# Fitting a minibinder to L-2-amino-thiazoline-4-carboxylic acid hydrolase

The surface we are covering is an almost entirely helical patch on a bacterial L-2-amino-thiazoline-4-carboxylic acid hydrolase. It comes mostly from the N-terminal part of the chain, where aliphatic side chains lie alongside polar and charged ones.

The target sequence: MPTSILDATKIQSRIVIPIVKALEKELGRERAHHIVGEAIAQSYVAYRDKLGFEKDQHPRGEGHESGDGPAFPVEREIVEDTDKLFGQNITECAFADYFLSIGEPEIGALMTCGVDFAAEARMRPSWEFQRTQTRMQGAPFCDFRWRKTDSKT

The starting minibinder, 70 residues long: SESIDDKAILIATIPRLLEAAANLDDEDISEFFKLLAKGLYDRLSDDDKKEAKERAKKKGLSDIADEVLN

In silico complex, binder last:
């Protein structure tokens, strides 16, 4: 039976959390989180490059995997869906539920939400991506917003 | 200000990540730790990269270090 995305994240966090805590003690929280967050984001981008992807795909599939793959552990409400604008609110997030329950939402963010800007910049360079709040931060929903721009590199 | 402790901690962290990757049966979870170790390794100077490799080899992690830290 394949490991769910949530279960994989829990297993990873049992190793990552103590490592980040050790770095916090030696470097301070801000510097430790910056170093680890950048390393995780760059590692995720490298992983996506290895798998391959089509650039600038419309984001309506983000946060919801197809029926052929493991389900992404969120619930969403689509609030805008045009050719050039996509908005969704993530109203339930099992990652946030887990990391909040163990008192580690900041490290949980490094492992999950924190990769999104780097990933979107890599995968959708012709789309502007915004998110101003997350369930992981304690907000009532994550406010994912994409807008297609006129020109990009 | 930057200190030697910062670099020493990063150097020591890389073998721990490789050890986790080597001991996990799940390929996707193992790959996550390999990529994290590589990400930290790439931030090191050439001298610190050599030290990270030497520490991994000393812990018996030569095969995975050769695979990941290049």
């Amino acid at each position: 039976m394949p490991t769910s995305i949530l279960d994989a994240t829990k297993i990873q966090s049992r190793i990552v959390i103590p490592i980040v805590k050790a770095l916090e003690k030696e470097l301070g929280r801000e510097r430790a989180h910056h170093i680890v967050g950048e390393a995780i984001a760059q590692s995720y981008v490298a992983y996506r490059d290895k798998l391959g992807f089509e650039k600038d795909q419309h984001p309506r599939g983000e946060g919801h995997e197809s029926g052929d793959g493991p389900a992404f552990p969120v619930e969403r409400e689509i609030v805008e869906d045009t050719d050039k604008l996509f908005g969704q609110n993530i109203t339930e997030c099992a990652f946030a539920d887990y990391f909040l329950s163990i008192g580690e939402p900041e490290i949980g963010a490094l492992m999950t939400c924190g990769v999104d800007f780097a990933a979107e910049a890599r995968m959708r360079p012709s789309w502007e991506f915004q998110r101003t709040q997350t369930r992981m931060q304690g907000a009532p929903f994550c406010d994912f917003r994409w807008r297609k721009t006129d020109s990009k590199t | 200000s930057e200190s030697i402790d910062d670099k020493a901690i990063l150097i020591a962290t890389i073998p721990r990540l490789l050890e986790a990757a080597a001991n996990l049966d799940d390929e996707d979870i193992s790959e996550f730790f390999k990529l994290l170790a590589k990400g930290l390794y790439d931030r090191l100077s050439d001298d610190d990269k050599k030290e990270a490799k030497e520490r991994a080899k000393k812990k018996g992690l030569s095969d995975i270090a050769d695979e990941v830290l290049n």

The structures and binding effects described here, however plausible, are computed rather than measured. At each step a script makes one or more substitutions in the best binder so far, which I call the template.

## Step 1: Asp5

Introduce asparagine in place of Asp5 and what you get is an improvement in predicted binding. The starting design cannot be placed reliably on the target, whereas this one can, with Asn5 in its first helix just grazing the target's Glu26. So light a contact explains little, though removing a negative charge near a glutamate may relieve some repulsion. This variant becomes the template.

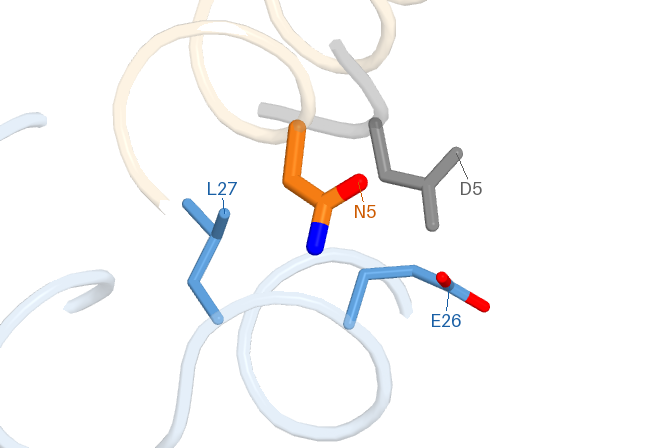
Asparagine (orange) in place of the binder's Asp5 (gray), with the target's Glu26 and Leu27 in blue. In every panel, a dashed line is a polar contact in that particular model; some don't hold up in repeat predictions, and the text doesn't count them.

## Step 2: Ile29

The variant with valine in place of Ile29 is expected to bind less strongly. Ile29, in the second helix, rests against the target's Ala8 and Ile11, and with valine the binder no longer settles into a clear position. Valine keeps the branching but is a carbon shorter, so I suspect it falls short of that nonpolar patch. Ile29 stays.

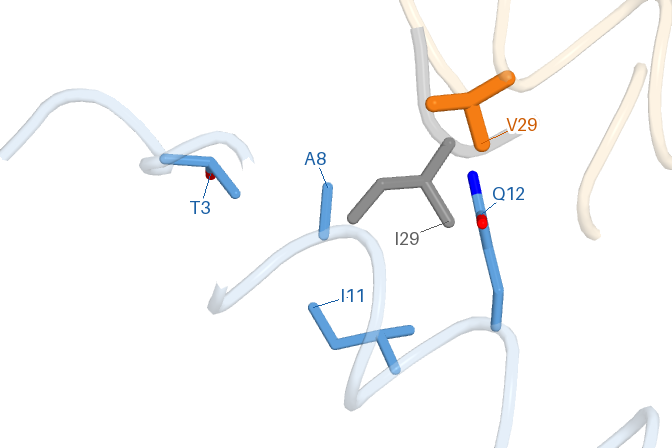
Valine in place of Ile29, with the target's Thr3, Ala8, Ile11 and Gln12.

## Step 3: Arg16, Leu17 and Phe32

Assuming the binder acquires tryptophan in place of Arg16, phenylalanine in place of Leu17 and isoleucine in place of Phe32, the modelled complex will be far less stable. In the template, Arg16 and Leu17 both lean on the target's Ile19, while Phe32 lies against its Gln12, Val16 and Ile40. The variant has no dependable placement. Crowding around Ile19 and loss of the Phe32 ring are both reasonable suspects, but we cannot separate them. None of the three is kept.

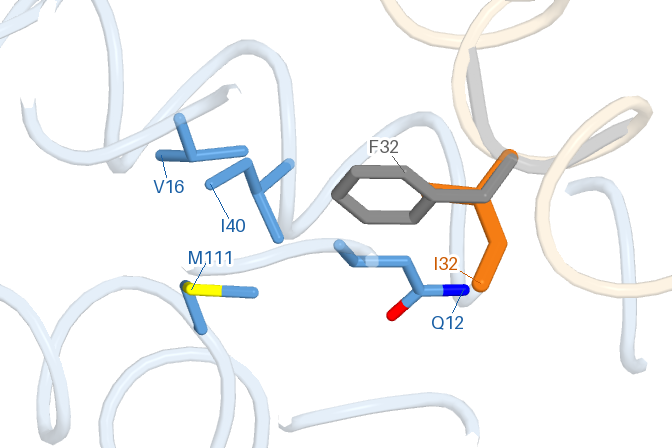
Isoleucine in place of Phe32, laid onto the template's pose, with the target's Gln12, Val16, Ile40 and Met111.

## Step 4: Asn5

Put tyrosine in place of Asn5 and you get a decline in predicted binding. Asparagine only brushes the target's Glu26, and with tyrosine the whole arrangement becomes uncertain. Both side chains are neutral, so lacking a negative charge is evidently not enough. Perhaps a large ring is awkward at this edge. The template is unchanged.

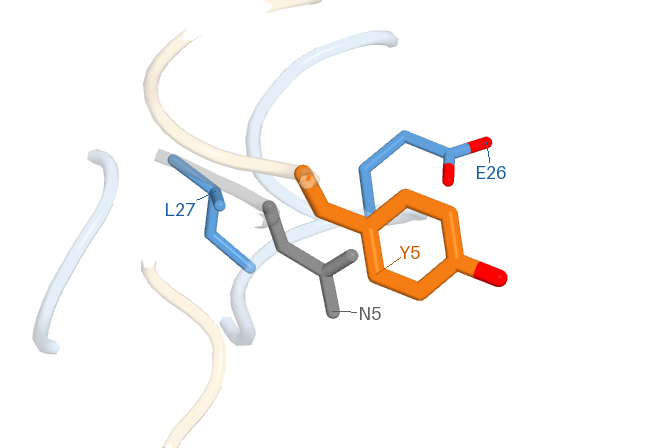
Tyrosine in place of Asn5, with the target's Glu26 and Leu27.

## Step 5: Ile9

The variant carrying valine in place of Ile9 is predicted to bind less strongly. Ile9 sets the first helix against the target's Leu23 and Glu26, and the shortened version finds no convincing seat. As at position 29, the loss of one carbon matters, which suggests that the contact needs isoleucine's full reach. Ile9 is retained.

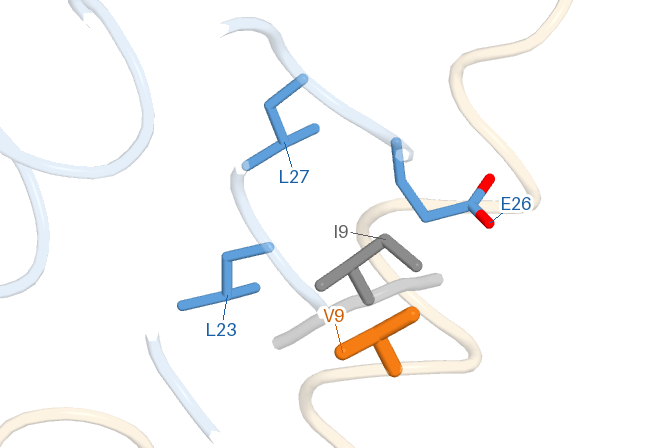
Valine in place of Ile9, with the target's Leu23, Glu26 and Leu27.

## Step 6: Asp26

If the binder takes threonine in place of Asp26, the computed complex will be less stable. Asp26 sits in the loop between the first two helices and hydrogen-bonds to the target's Thr3. With threonine, the binder's position is unresolved. A hydroxyl can form hydrogen bonds too, so it may be aspartate's geometry or charge that suits this loop. Asp26 stays.

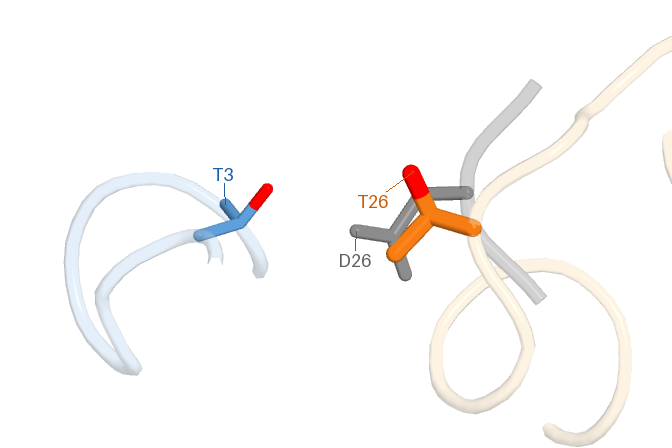
Threonine in place of Asp26, with the target's Thr3.

## Step 7: Leu36

Introduce phenylalanine in place of Leu36 and the result is a large improvement in predicted binding. From the middle of the second helix, leucine meets the target's Ala39 and Ile40, whereas phenylalanine lies against its Val36 and Ile40. Elsewhere, the binder's Glu31 now reaches the target's Tyr47, and Phe32 reaches the target's Met111. My reading is that the broader ring fills this hydrophobic surface better and helps seat the whole helix. Phe36 enters the template.

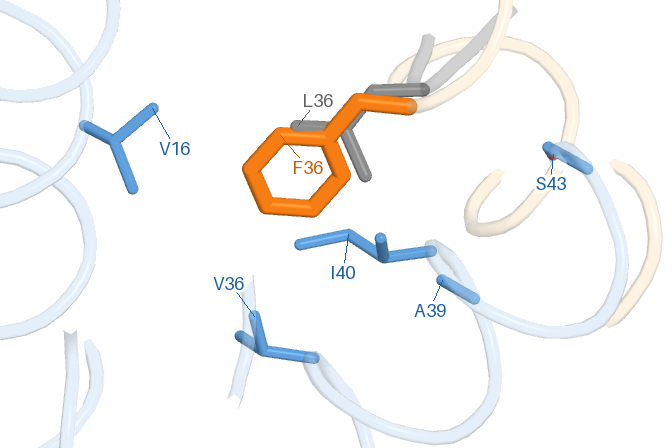
Phenylalanine in place of Leu36, with the target's Val16, Val36, Ala39, Ile40 and Ser43.

## Step 8: Asp26

With tyrosine in place of Asp26, the variant is expected to bind less strongly. In the present template, Asp26 only skims the target's Thr3. Tyrosine hydrogen-bonds to the backbone of the target's Met1 and lies against Met1 and Pro2, and the binder's Ile29 also meets that proline. These added contacts do not explain the decline, although a chain terminus is often mobile and may offer little purchase. Tyrosine is dropped.

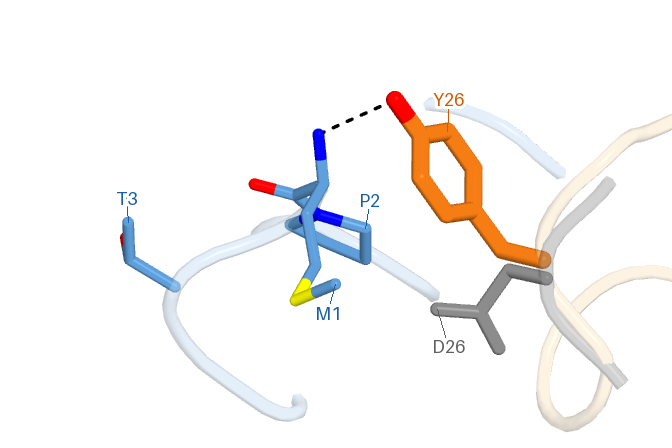
Tyrosine in place of Asp26, with the target's Met1, Pro2 and Thr3.

## Step 9: Asn5

Assuming the binder acquires lysine in place of Asn5, the modelled complex will be about as stable as before. Asn5 by now has no persistent partner, and lysine makes only glancing contact with the target's Glu26. The opposite charges form no salt bridge, perhaps because both remain well solvated. The template keeps asparagine.

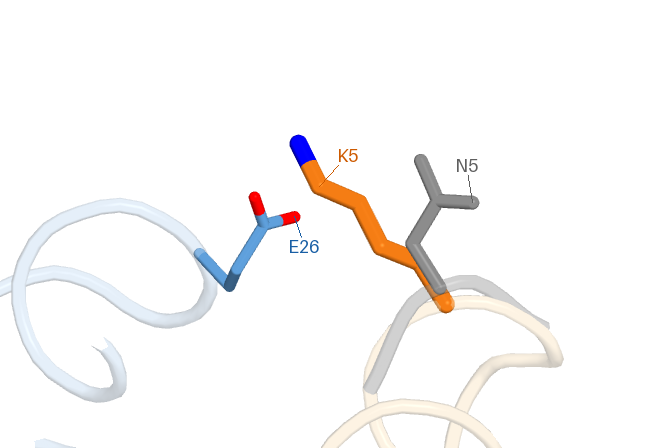
Lysine in place of Asn5, with the target's Glu26.

## Step 10: Asn5, Asp6 and Gly39

Combine lysine in place of Asn5, glutamine in place of Asp6 and alanine in place of Gly39, and predicted binding improves. Lys5 merely brushes the target's Glu26 and Leu27. Position 6 trades a salt bridge with the target's Arg31 for a hydrogen bond, keeps its contact with Leu27 and adds Ile35. In the second helix, Gly39 offers a backbone hydrogen bond to the target's Ser43, while its replacement sits against the target's Ala39 and Gln42.

The neighbours adjust too. The binder's Glu31 leaves the target's Tyr47 for a salt bridge with Lys50, Phe32 loses the target's Met111, and Leu35 loses its backbone hydrogen bond to the target's Ser43. Since lysine alone makes little difference, I would look to the added packing at positions 6 and 39, or to alanine's preference for helices, but neither substitution is tested alone. All three are carried forward.

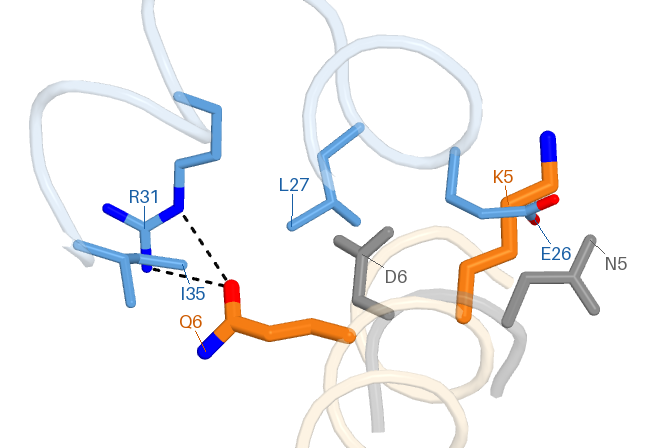
Glutamine in place of Asp6 and lysine in place of Asn5, with the target's Glu26, Leu27, Arg31 and Ile35.

## Step 11: Phe33

The variant with tyrosine in place of Phe33 is predicted to bind far less strongly. Phe33, in the second helix, nestles against the target's Gln12, Ile15 and Val16, and adding a hydroxyl leaves the binder without a well-defined orientation. Presumably this largely nonpolar spot lacks room for the hydroxyl, or cannot repay the cost of stripping away its water. Phe33 stays.

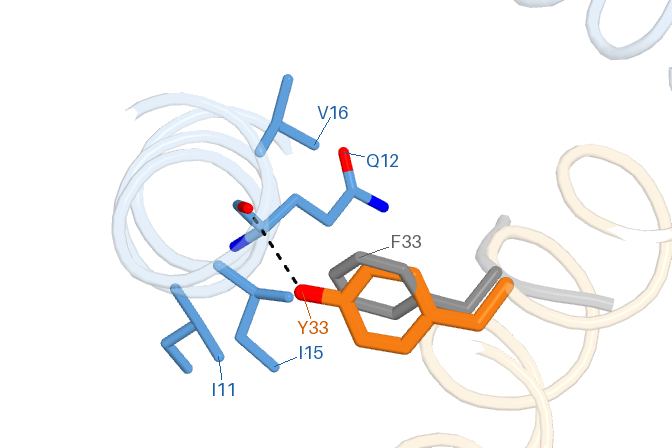
Tyrosine in place of Phe33, with the target's Ile11, Gln12, Ile15 and Val16.

## Step 12: Glu2, Ile4 and Phe33

Should the binder acquire tyrosine in place of Glu2, proline in place of Ile4 and tyrosine in place of Phe33, the computed complex will be far less stable. Early in the first helix, Tyr2 lies against the target's Leu27 and Arg31, where glutamate only grazes Leu27. Position 4 has no lasting contact either way. Tyr33 hydrogen-bonds to the target's Gln12 and stays against Ile15, but loses Val16.

Among other shifts, the binder's Gln6, Ile9 and Ala20 lose the target's Ile35, Leu27 and Ile15 respectively, though Gln6 gains the backbone of its Glu26 and Ile9 gains its Ala22. Tyr33 is damaging on its own and could account for the result, leaving the other two unjudged. The template is unchanged.

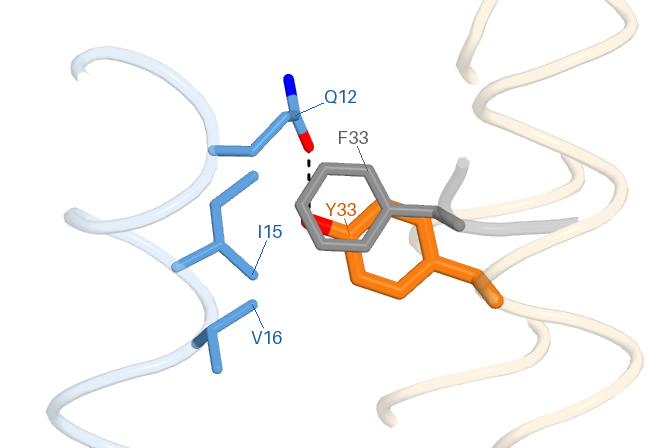
Tyrosine in place of Phe33, with the target's Gln12, Ile15 and Val16.

## Step 13: Ser1

Introduce glycine in place of Ser1 and you get essentially no shift in predicted binding. Neither residue holds on to the target, as one might expect at a free terminus. Contact with the target's Ile35 passes from the binder's Gln6 to its Leu10, with no apparent net effect. Ser1 remains.

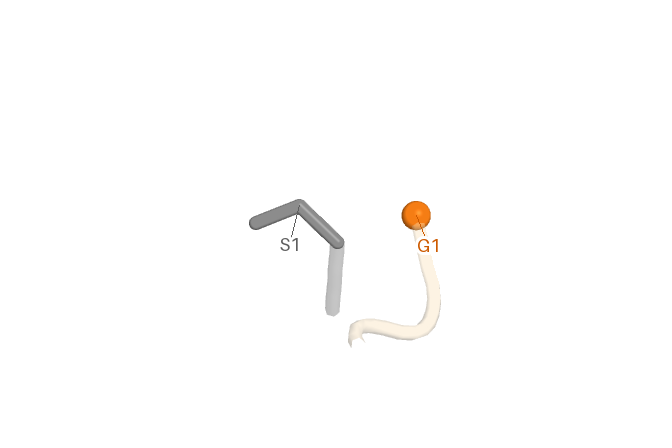
Glycine in place of Ser1, with the template laid onto the new pose and no target residue near enough to draw.

## Step 14: Gln6, Ala20 and Leu24

The variant with threonine in place of Gln6, lysine in place of Ala20 and isoleucine in place of Leu24 is expected to bind less strongly. Thr6 keeps the target's Leu27 but loses Ile35 and the hydrogen bond to Arg31. Lys20 meets the target's Ile15, as alanine does. In the loop, Ile24 gives up leucine's faint contact with the target's Ile11 and Ile15, and the binder's Phe33 also slips off the target's Val16. Threonine's shorter reach may contribute, but the blame cannot be assigned. None is kept.

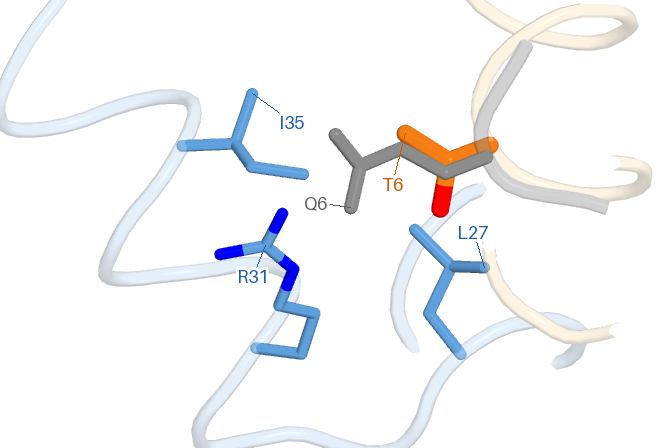
Threonine in place of Gln6, with the target's Leu27, Arg31 and Ile35.

## Step 15: Ala20, Asp28 and Phe36

Assuming the binder acquires phenylalanine in place of Ala20 and methionine in place of both Asp28 and Phe36, the modelled complex will be far less stable. In the template, Ala20 sits against the target's Ile15, Asp28 skims its Gln12, and Phe36 covers its Val36, Ala39 and Ile40. The variant cannot be positioned with any assurance. Given step 7, I suspect the loss of the Phe36 ring, though bulk at position 20 could also hurt. All three are discarded.

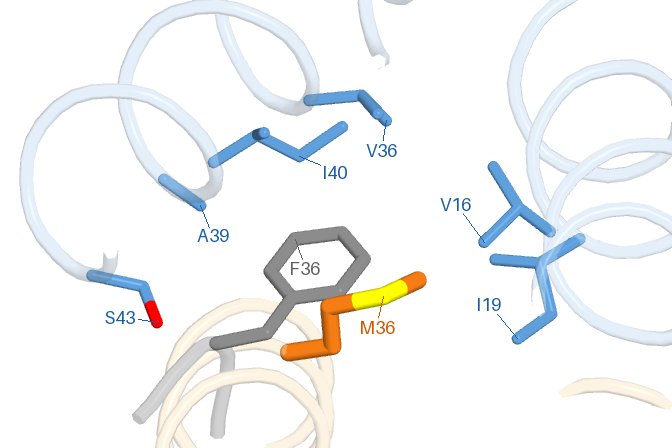
Methionine in place of Phe36, with the target's Val16, Ile19, Val36, Ala39, Ile40 and Ser43.

## Step 16: Leu40

Put alanine in place of Leu40 and what you get is a large decline in predicted binding. Leu40 extends from the second helix to the target's Ala39, and without it no clear binding mode emerges. That modest contact hardly explains so large an effect, so the leucine may also brace the binder's own fold. Leu40 stays.

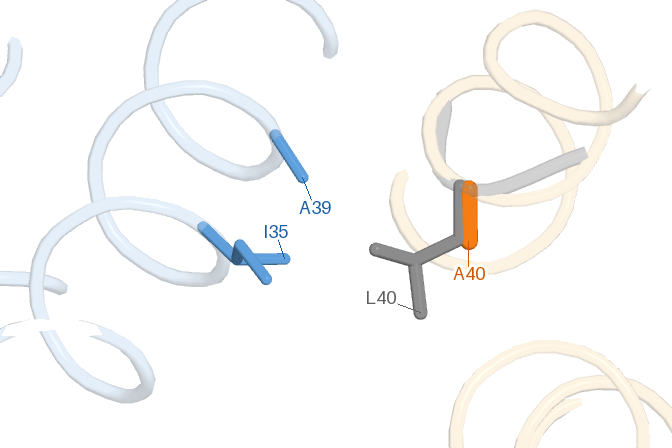
Alanine in place of Leu40, laid onto the template's pose, with the target's Ile35 and Ala39.

## What this target wants from a binder

The best design is the one from step 10, which differs from the start by Lys5, Gln6, Phe36 and Ala39. It is predicted to bind far better than the starting design, and its modelled interface is well defined.

Its sequence: SESIKQKAILIATIPRLLEAAANLDDEDISEFFKLFAKALYDRLSDDDKKEAKERAKKKGLSDIADEVLN

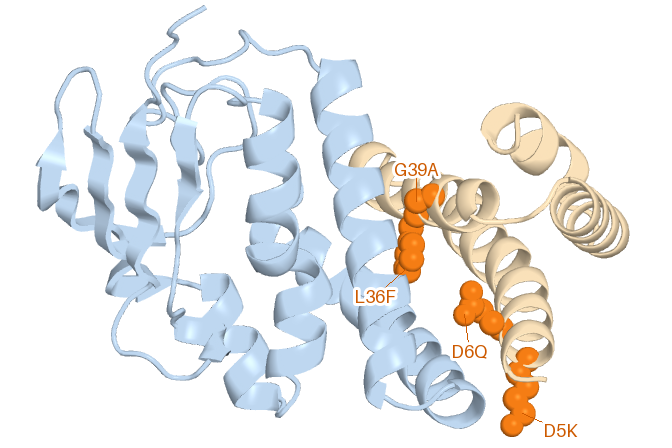
The whole final complex, with the target in pale blue, the binder in pale orange and the side chains that differ from the start as orange spheres.

The predictions favor a binder whose second helix presents a full hydrophobic face. That means phenylalanine at 36, over the target's Val36, Ala39 and Ile40, and phenylalanine at 33, against its Gln12, Ile15 and Val16, flanked by the binder's Ile29 and Leu40. In the first helix, they favor isoleucine at 9, against the target's Leu23, Glu26 and Leu27. The binder's Arg16, Leu17, Ala20 and Phe32 also line the interface and seem worth keeping, though they are only changed in combination.

At the rim, the favored design has Asp26 by the target's Thr3, Gln6 hydrogen-bonded to its Arg31, and alanine at binder position 39, the last two supported only as part of a group. The binder's Glu31 and Arg43 form salt bridges with the target's Lys50 and Glu38, but their importance is untested. Position 5 accepts asparagine or lysine, and position 1 serine or glycine.

The predictions argue against shortening the aliphatic side chains at 9, 29 and 40, adding a hydroxyl at 33, or giving up the ring at 36. They also disfavor aspartate or tyrosine at 5, and threonine or tyrosine at 26, even where the replacement makes new contacts.